Engineer: The target is an integrase SAM-like N-terminal domain-containing protein from Fodinibius, and the binder is a 93-residue minibinder.

Target: MGKSVLLSKIRTEIRRKEMSYYTEQTYIGWITRFIYYHNLEHPNNMGEQEVVEFLNYLVTDRDVPDFIQNQAQEAIQFLYRHVIGKPLSSLKGLIKGHTSHDYQSRSSNRKQQITPS

Starting design: SAKERADLLALLNPLAGALYEPEEPELAKAAEVLQHFLNESGKTVSEVKAAFKKRFPQLSPKRVDDFFRKLRKALKKYRKKMKAKGIPVAEND

Computed backbone of the complex, before any changes:
Amino acid sequence: MGKSVLLSKIRTEIRRKEMSYYTEQTYIGWITRFIYYHNLEHPNNMGEQEVVEFLNYLVTDRDVPDFIQNQAQEAIQFLYRHVIGKPLSSLKGLIKGHTSHDYQSRSSNRKQQITPS
Amino acid sequence: SAKERADLLALLNPLAGALYEPEEPELAKAAEVLQHFLNESGKTVSEVKAAFKKRFPQLSPKRVDDFFRKLRKALKKYRKKMKAKGIPVAEND
């Protein structure tokens, strides 16, 4: 019902801040996923708990690293600060994705464990 | 150019997001965004993949290769749609 109006507002704010087409697509992509994750609930009716649930889902279910999770968080914080007008407070209970160094460590551990006897 | 370098780096973000989302709508969107960049830049998909690997060395090479395989398929689908509408697309693979 208000989804096309919301998307238009998001694009307007991104353009007002002179952000690139690619940043626009990144933010719209994450905001859309957030809304779909919560069964198309309007962001006005969601808050810190719903944001944490989605960001944790990315880690627990999709195994995203911290830089991807941070990207999603940035997009959703932009939504609430600049489009909704209600900046998010602390995100208690956030499970952080693994750091940029985890791939090499995880890969080495897997190779050492691939032939258990 | 400085703009082209900035656009390439910014492009890698929605692609990385799509790599971690297995659902078809996200892959189709990533293909659309990638094609937009190919049309404007003259860069190839291979060059974008190389930049992606350089930017995200922590990602498994197999996972990146599998993602770009799927992305190339989605790109062909998107190009077919655009050609049917008479919209030019660069086929820089």

How does the binder sit?

Analyst: All structures and outcomes here come from computation, not measurement. The binder's first two helices surround target Y22 with D7, A10, L11, V33 and F37. Binder Y20 rests against target V64, P65 and I68, while binder E21 and E23 form salt bridges with target R62. Farther along, binder F56 and Q58 lie against target F67.

Engineer: What happens with N13H/Y20W in the binder's first helix?

Analyst: Predicted binding is much weaker. Binder H13 still hydrogen-bonds to target Q71, and W20 keeps the tyrosine's packing partners while adding target Y103. The larger ring may fit less comfortably, but the contacts do not explain the loss.

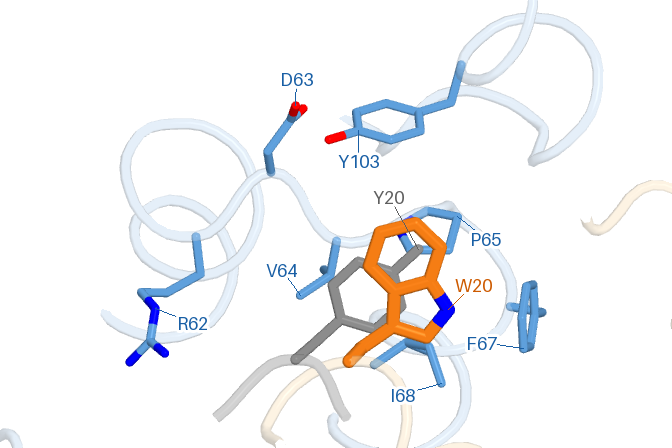
Y20W near target V64, P65, I68 and Y103, with the old side chain gray, the new one orange and target residues blue. Here and below, any dashes link polar atoms that lie close in one sampled model; the text counts only contacts that most of the models share.

Engineer: And E26H/F37P, in the second helix?

Analyst: That pair is predicted to weaken binding. Binder H26 stays against target R33 and reaches target Y36, but lacks glutamate's negative charge. P37 only grazes target Y22, which also loses binder D7 and V33. Proline can distort a helix, and the thinner packing around that tyrosine may outweigh new contacts elsewhere.

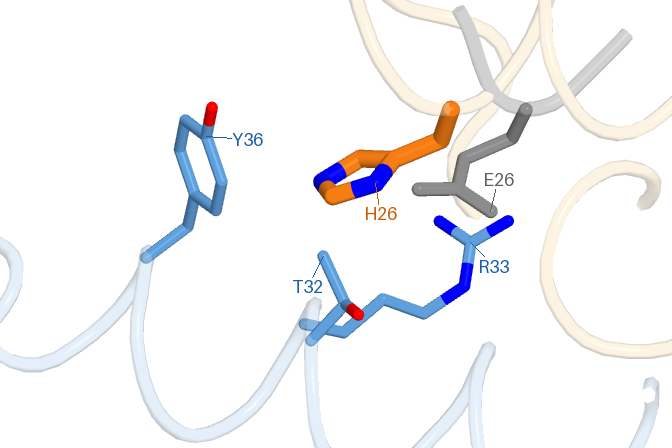
E26H beside target T32, R33 and Y36.

Engineer: What does D7W/L59Q do?

Analyst: It is predicted to destabilize the complex greatly, and no reliable pose emerges. Binder D7 lies against target Y22, where tryptophan could be too bulky. The loop residue L59 only brushes target Y103, and glutamine makes it polar. Either could be responsible.

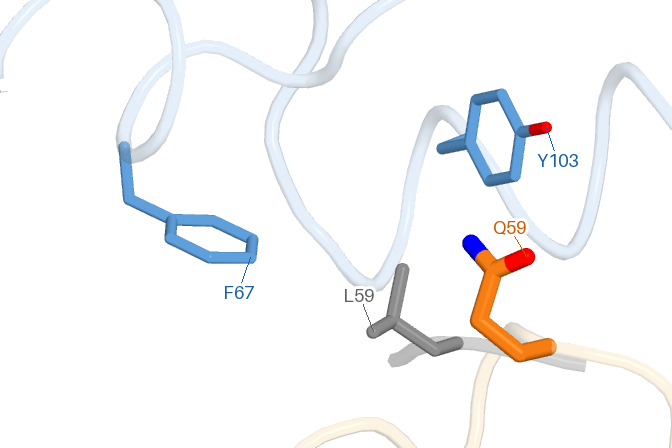
L59Q with target F67 and Y103.

Engineer: How about A18F/Y20E?

Analyst: Predicted binding is far weaker, and the binder cannot be placed with confidence. Binder A18 has no steady target contact to lose, but Y20 covers target V64, P65 and I68. A charged glutamate seems ill suited to that nonpolar patch, although the added phenylalanine may also interfere.

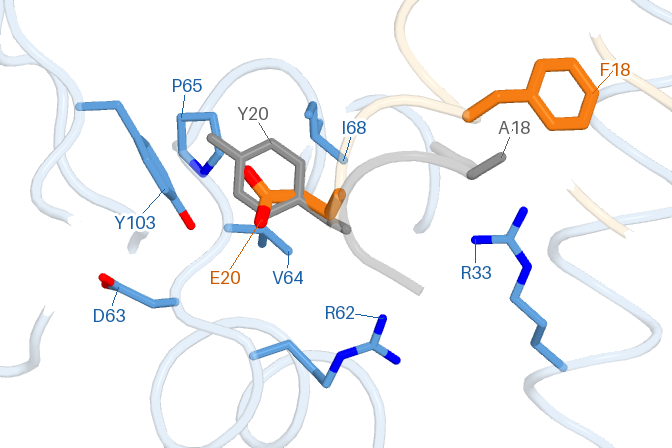
A18F/Y20E with target R33, V64, P65 and I68.

Engineer: What comes of E23I/H36R?

Analyst: Predicted binding is about the same. Binder I23 gives up the salt bridge to target R62, while R36 lies against target Y21 as the histidine does. Binder Y20 gains a backbone hydrogen bond with target R62, and binder P14 meets target Q25, which may compensate. The starting design stays.

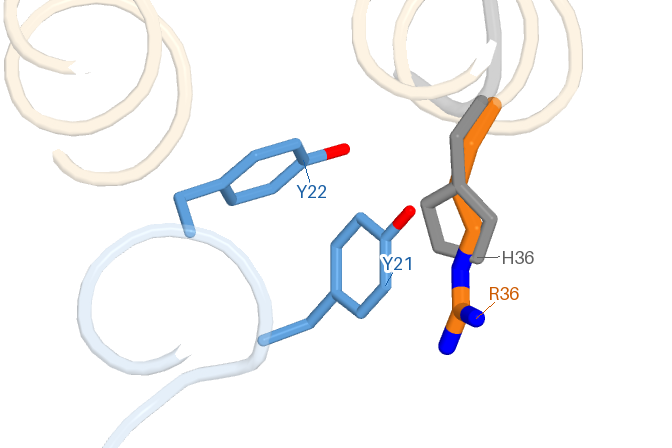
H36R beside target Y21 and Y22.

Engineer: And A16R/G17L/P61D/R63W?

Analyst: Together they are predicted to weaken binding severely, leaving the pose uncertain. Binder A16 and G17 lightly touch target I68, and G17 also skims target W30 and R33, so larger side chains may not fit. Binder P61 and R63, in the fourth helix, have no steady target contacts, but their mutations cannot be ruled out.

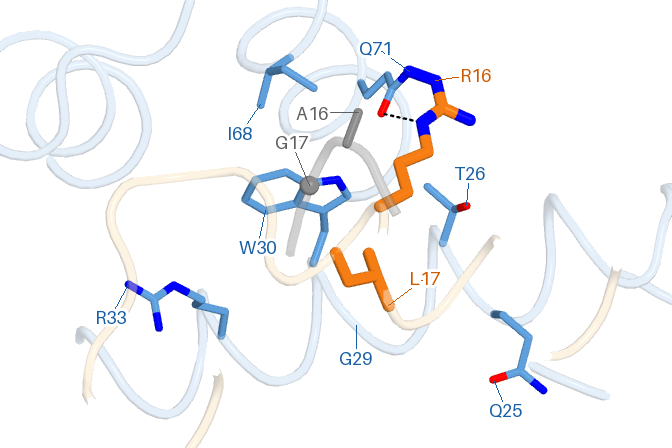
A16R/G17L near target W30, R33 and I68.

Engineer: What about K49F/F67Y, in the binder's third and fourth helices?

Analyst: This variant is predicted to stabilize the complex and becomes the best design so far. Neither position touches the target steadily, before or after. Elsewhere, binder P14 gains packing with target T26, and binder E21 loses its salt bridge to target R62. An indirect effect through the binder's fold is possible, but the contacts do not explain the gain.

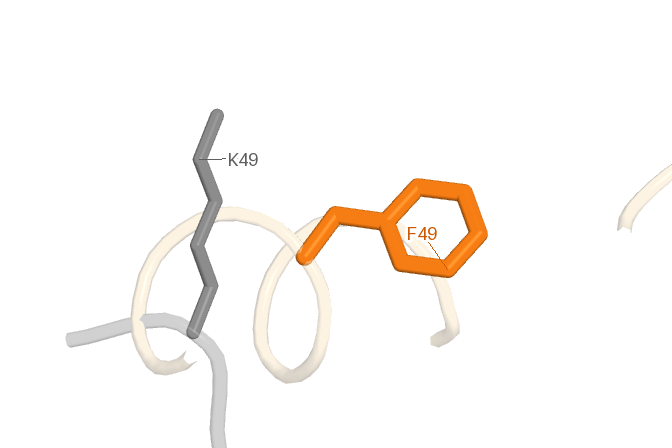
K49F, with no target residue close enough to be drawn.

Engineer: On that background, what does L11F/G17R/F37L/L59P do?

Analyst: Predicted binding drops sharply, and the pose shifts. Binder F11 leaves target Y22 for target L6, L7, I10, T32 and I35. Binder positions 37 and 59 let go of target Y22 and F67, respectively, and position 17 loses its backbone hydrogen bond with target R33. Binder D7 and A10 also leave that tyrosine, so the new hydrophobic contacts apparently cannot replace the old ones.

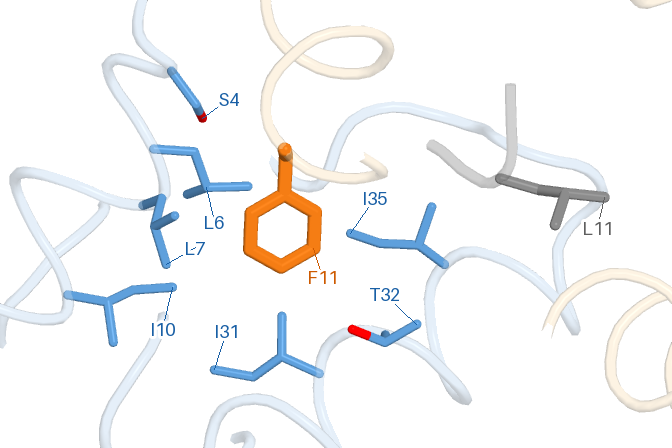
L11F near target L6, L7, I10, T32 and I35, with the earlier binder laid onto the new pose.

Engineer: How does D7A/E21D fare?

Analyst: It is predicted to weaken binding substantially. Binder A7 hardly reaches target Y22, and binder P14 loses target T26. D21 keeps the salt bridge that E21 makes with target R33 in the best design so far. Shortening both side chains may loosen the fit despite the preserved charge pair.

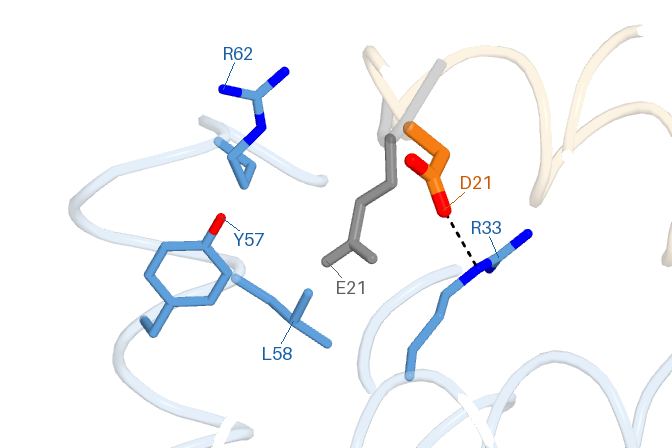
E21D with target R33, Y57, L58 and R62.

Engineer: And L11F/V33F?

Analyst: The pair is predicted to destabilize the complex severely, with no dependable pose. Binder L11 and V33 both pack against target Y22, and V33 also meets target Q25. Phenylalanine keeps them hydrophobic, but the extra rings probably crowd the space that the tyrosine occupies.

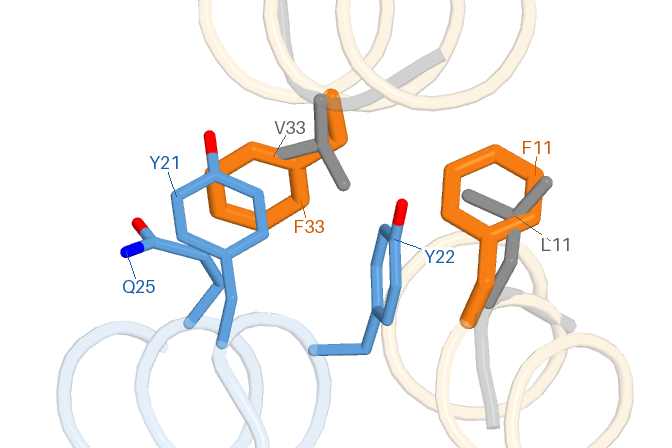
L11F/V33F near target Y21, Y22 and Q25, with the variant laid onto the earlier design's pose.

Engineer: What follows from E26D/K29E/L59M/R63Y?

Analyst: Predicted binding is much weaker, and the binder moves. None of the new residues holds a steady target contact. Binder position 26 loses its salt bridge with target R33, and position 59 its packing on target F67. Light touches from binder K29 to target Q25 and from binder R63 to target R62 and D63 disappear too. No single cause stands out.

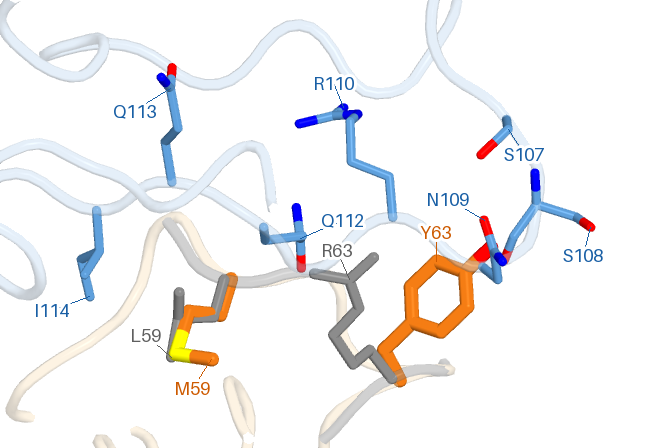
L59M/R63Y near the target stretch from S107 to I114, with the earlier binder laid onto the new pose.

Engineer: What about E26D/H36I?

Analyst: Predicted binding is weaker. Binder D26 loses both packing and the salt bridge with target R33, plausibly because aspartate is one carbon shorter. Binder I36 keeps target Y21 but drops Y22. New packing from binder V33 to target Y21 and binder Q58 to target F67 apparently does not make up for this.

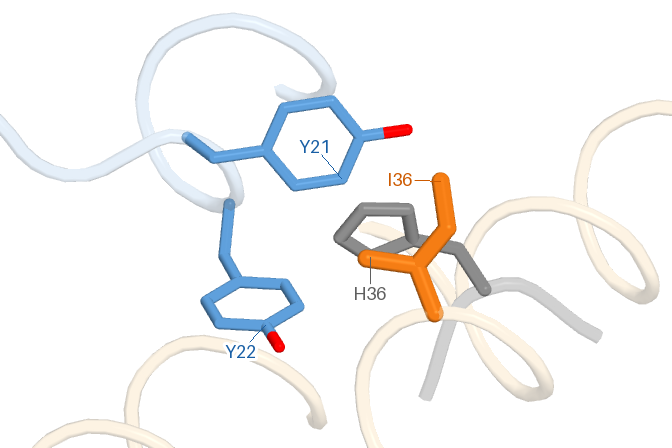
H36I beside target Y21 and Y22.

Engineer: And E4Y/L8E/P14Q/E21F?

Analyst: This set is predicted to strengthen binding and becomes the best design so far. Binder F21, in the loop after the first helix, trades a salt bridge with target R33 for packing against target W30, R33, L58 and R62. An aromatic ring suits tryptophan, leucine and the flat faces of arginines, making it a plausible contributor, though it is never tested alone. Binder Q14 keeps contact with target T26, while positions 4 and 8 remain off the interface. Binder F37, through a backbone hydrogen bond, and E40, through another hydrogen bond, add links to target Y22, although binder N13 and G17 lose some contact.

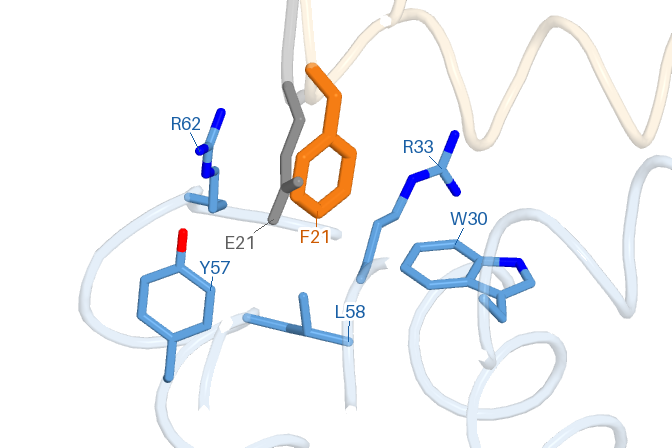
E21F with target W30, R33, L58 and R62.

Engineer: From there, what does E32T/E40W do?

Analyst: It leaves predicted binding essentially unchanged and is not kept. Binder T32 loses a faint contact with target Y21. W40 merely brushes target Y22, giving up the glutamate's hydrogen bond. Binder H36 switches from packing against that tyrosine to hydrogen-bonding with it, perhaps filling the role.

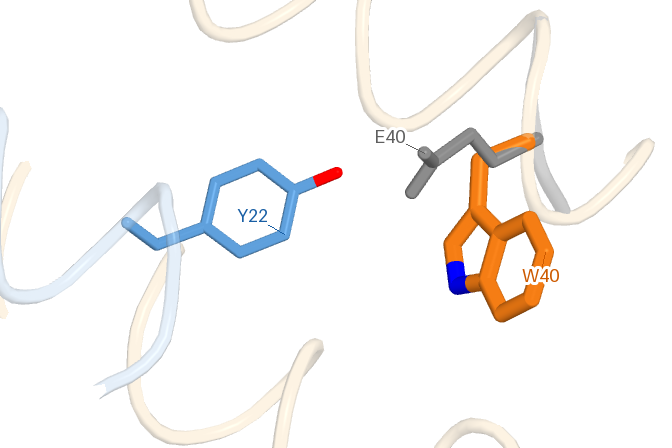
E40W beside target Y22.

Engineer: How about F56I/R63A?

Analyst: Predicted binding barely changes, so these are not carried forward either. Binder I56 still packs against target F67, suggesting that an aliphatic side chain can serve there. Binder A63 gives up the arginine's salt bridge to target D63, which appears dispensable in this combination.

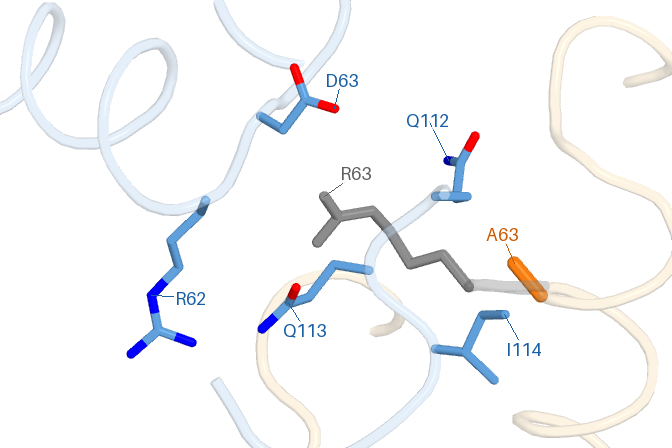
R63A near target R62 and D63.

Engineer: What happens with Q14Y/P25E?

Analyst: Predicted binding is stronger, making this the best design so far. Binder Y14 keeps target T26 and adds target Q25, so its broad ring may cover more of that helix. Binder position 25 has no steady target contact either way, though replacing proline could affect the second helix. Either mutation might contribute.

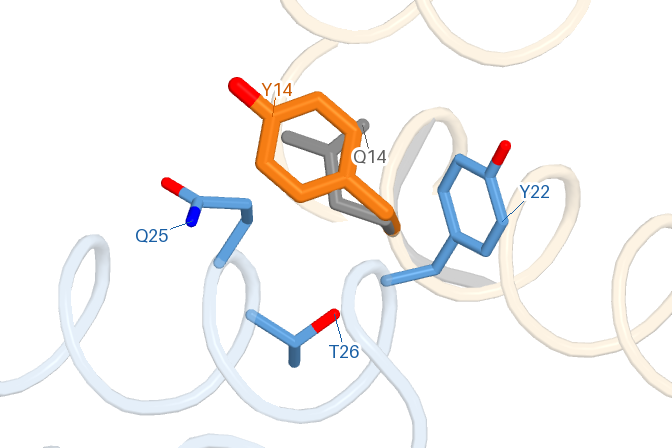
Q14Y with target Y22, Q25 and T26.

Engineer: And A18D/H36W?

Analyst: Predicted binding holds about level, and the pair is not kept. Binder D18 turns a slight touch on target R33 into a salt bridge, W36 packs against target Y21 and Y22 as histidine does, and binder S60 reaches target Y103. The added contacts bring no clear benefit.

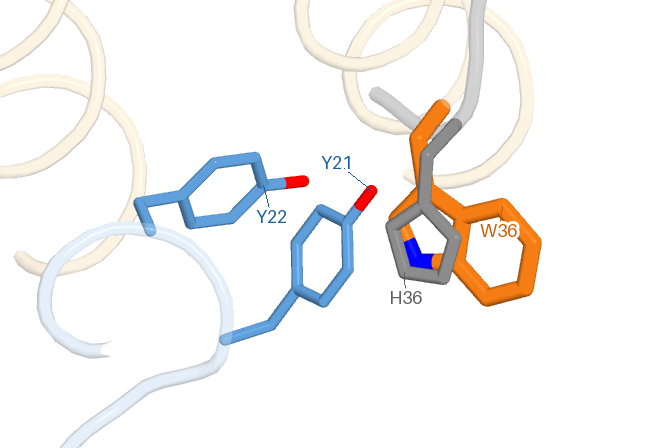
H36W beside target Y21 and Y22.

Engineer: Which design is best overall?

Analyst: The one carrying E4Y/L8E/P14Y/E21F/P25E/K49F/F67Y. Its predicted binding is much stronger than the starting design's, and its interface is modelled with confidence.

Final design: SAKYRADELALLNYLAGALYFPEEEELAKAAEVLQHFLNESGKTVSEVFAAFKKRFPQLSPKRVDDYFRKLRKALKKYRKKMKAKGIPVAEND

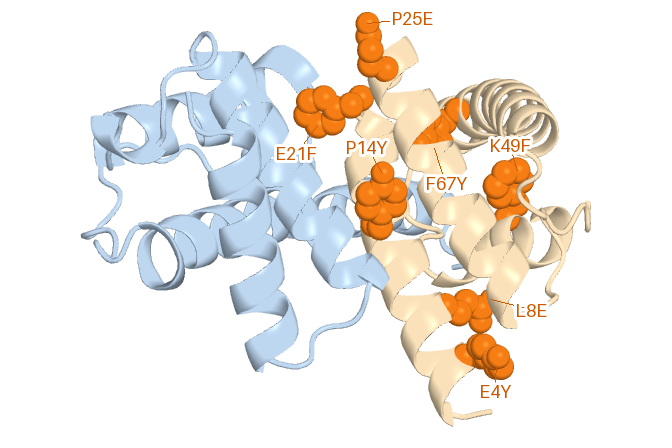
The final complex, with the target pale blue, the binder pale orange and side chains that differ from the start as orange spheres.

Engineer: What does this target want from a binder?

Analyst: Every variant combines mutations, so preferences at single positions are inferences. The predictions favor a close fit around target Y22, formed by binder D7, A10, L11, V33 and F37. They also favor aromatic side chains at three binder positions: Y14 over target Q25 and T26, Y20 over target V64, P65 and I68, and F21 among target W30, R33, L58 and R62. Binder E26 supplies an acid long enough to reach target R33, while hydrophobic residues at binder 56 and 59 cover target F67, with leucine preferred at 59.

Binder positions 23, 36, 40 and 63 appear more tolerant, and extra salt bridges do not reliably help. The predictions argue against more bulk at binder 7, 11, 16, 17 and 33, tryptophan or glutamate at 20, a shorter acid at 26, and proline or leucine at 37.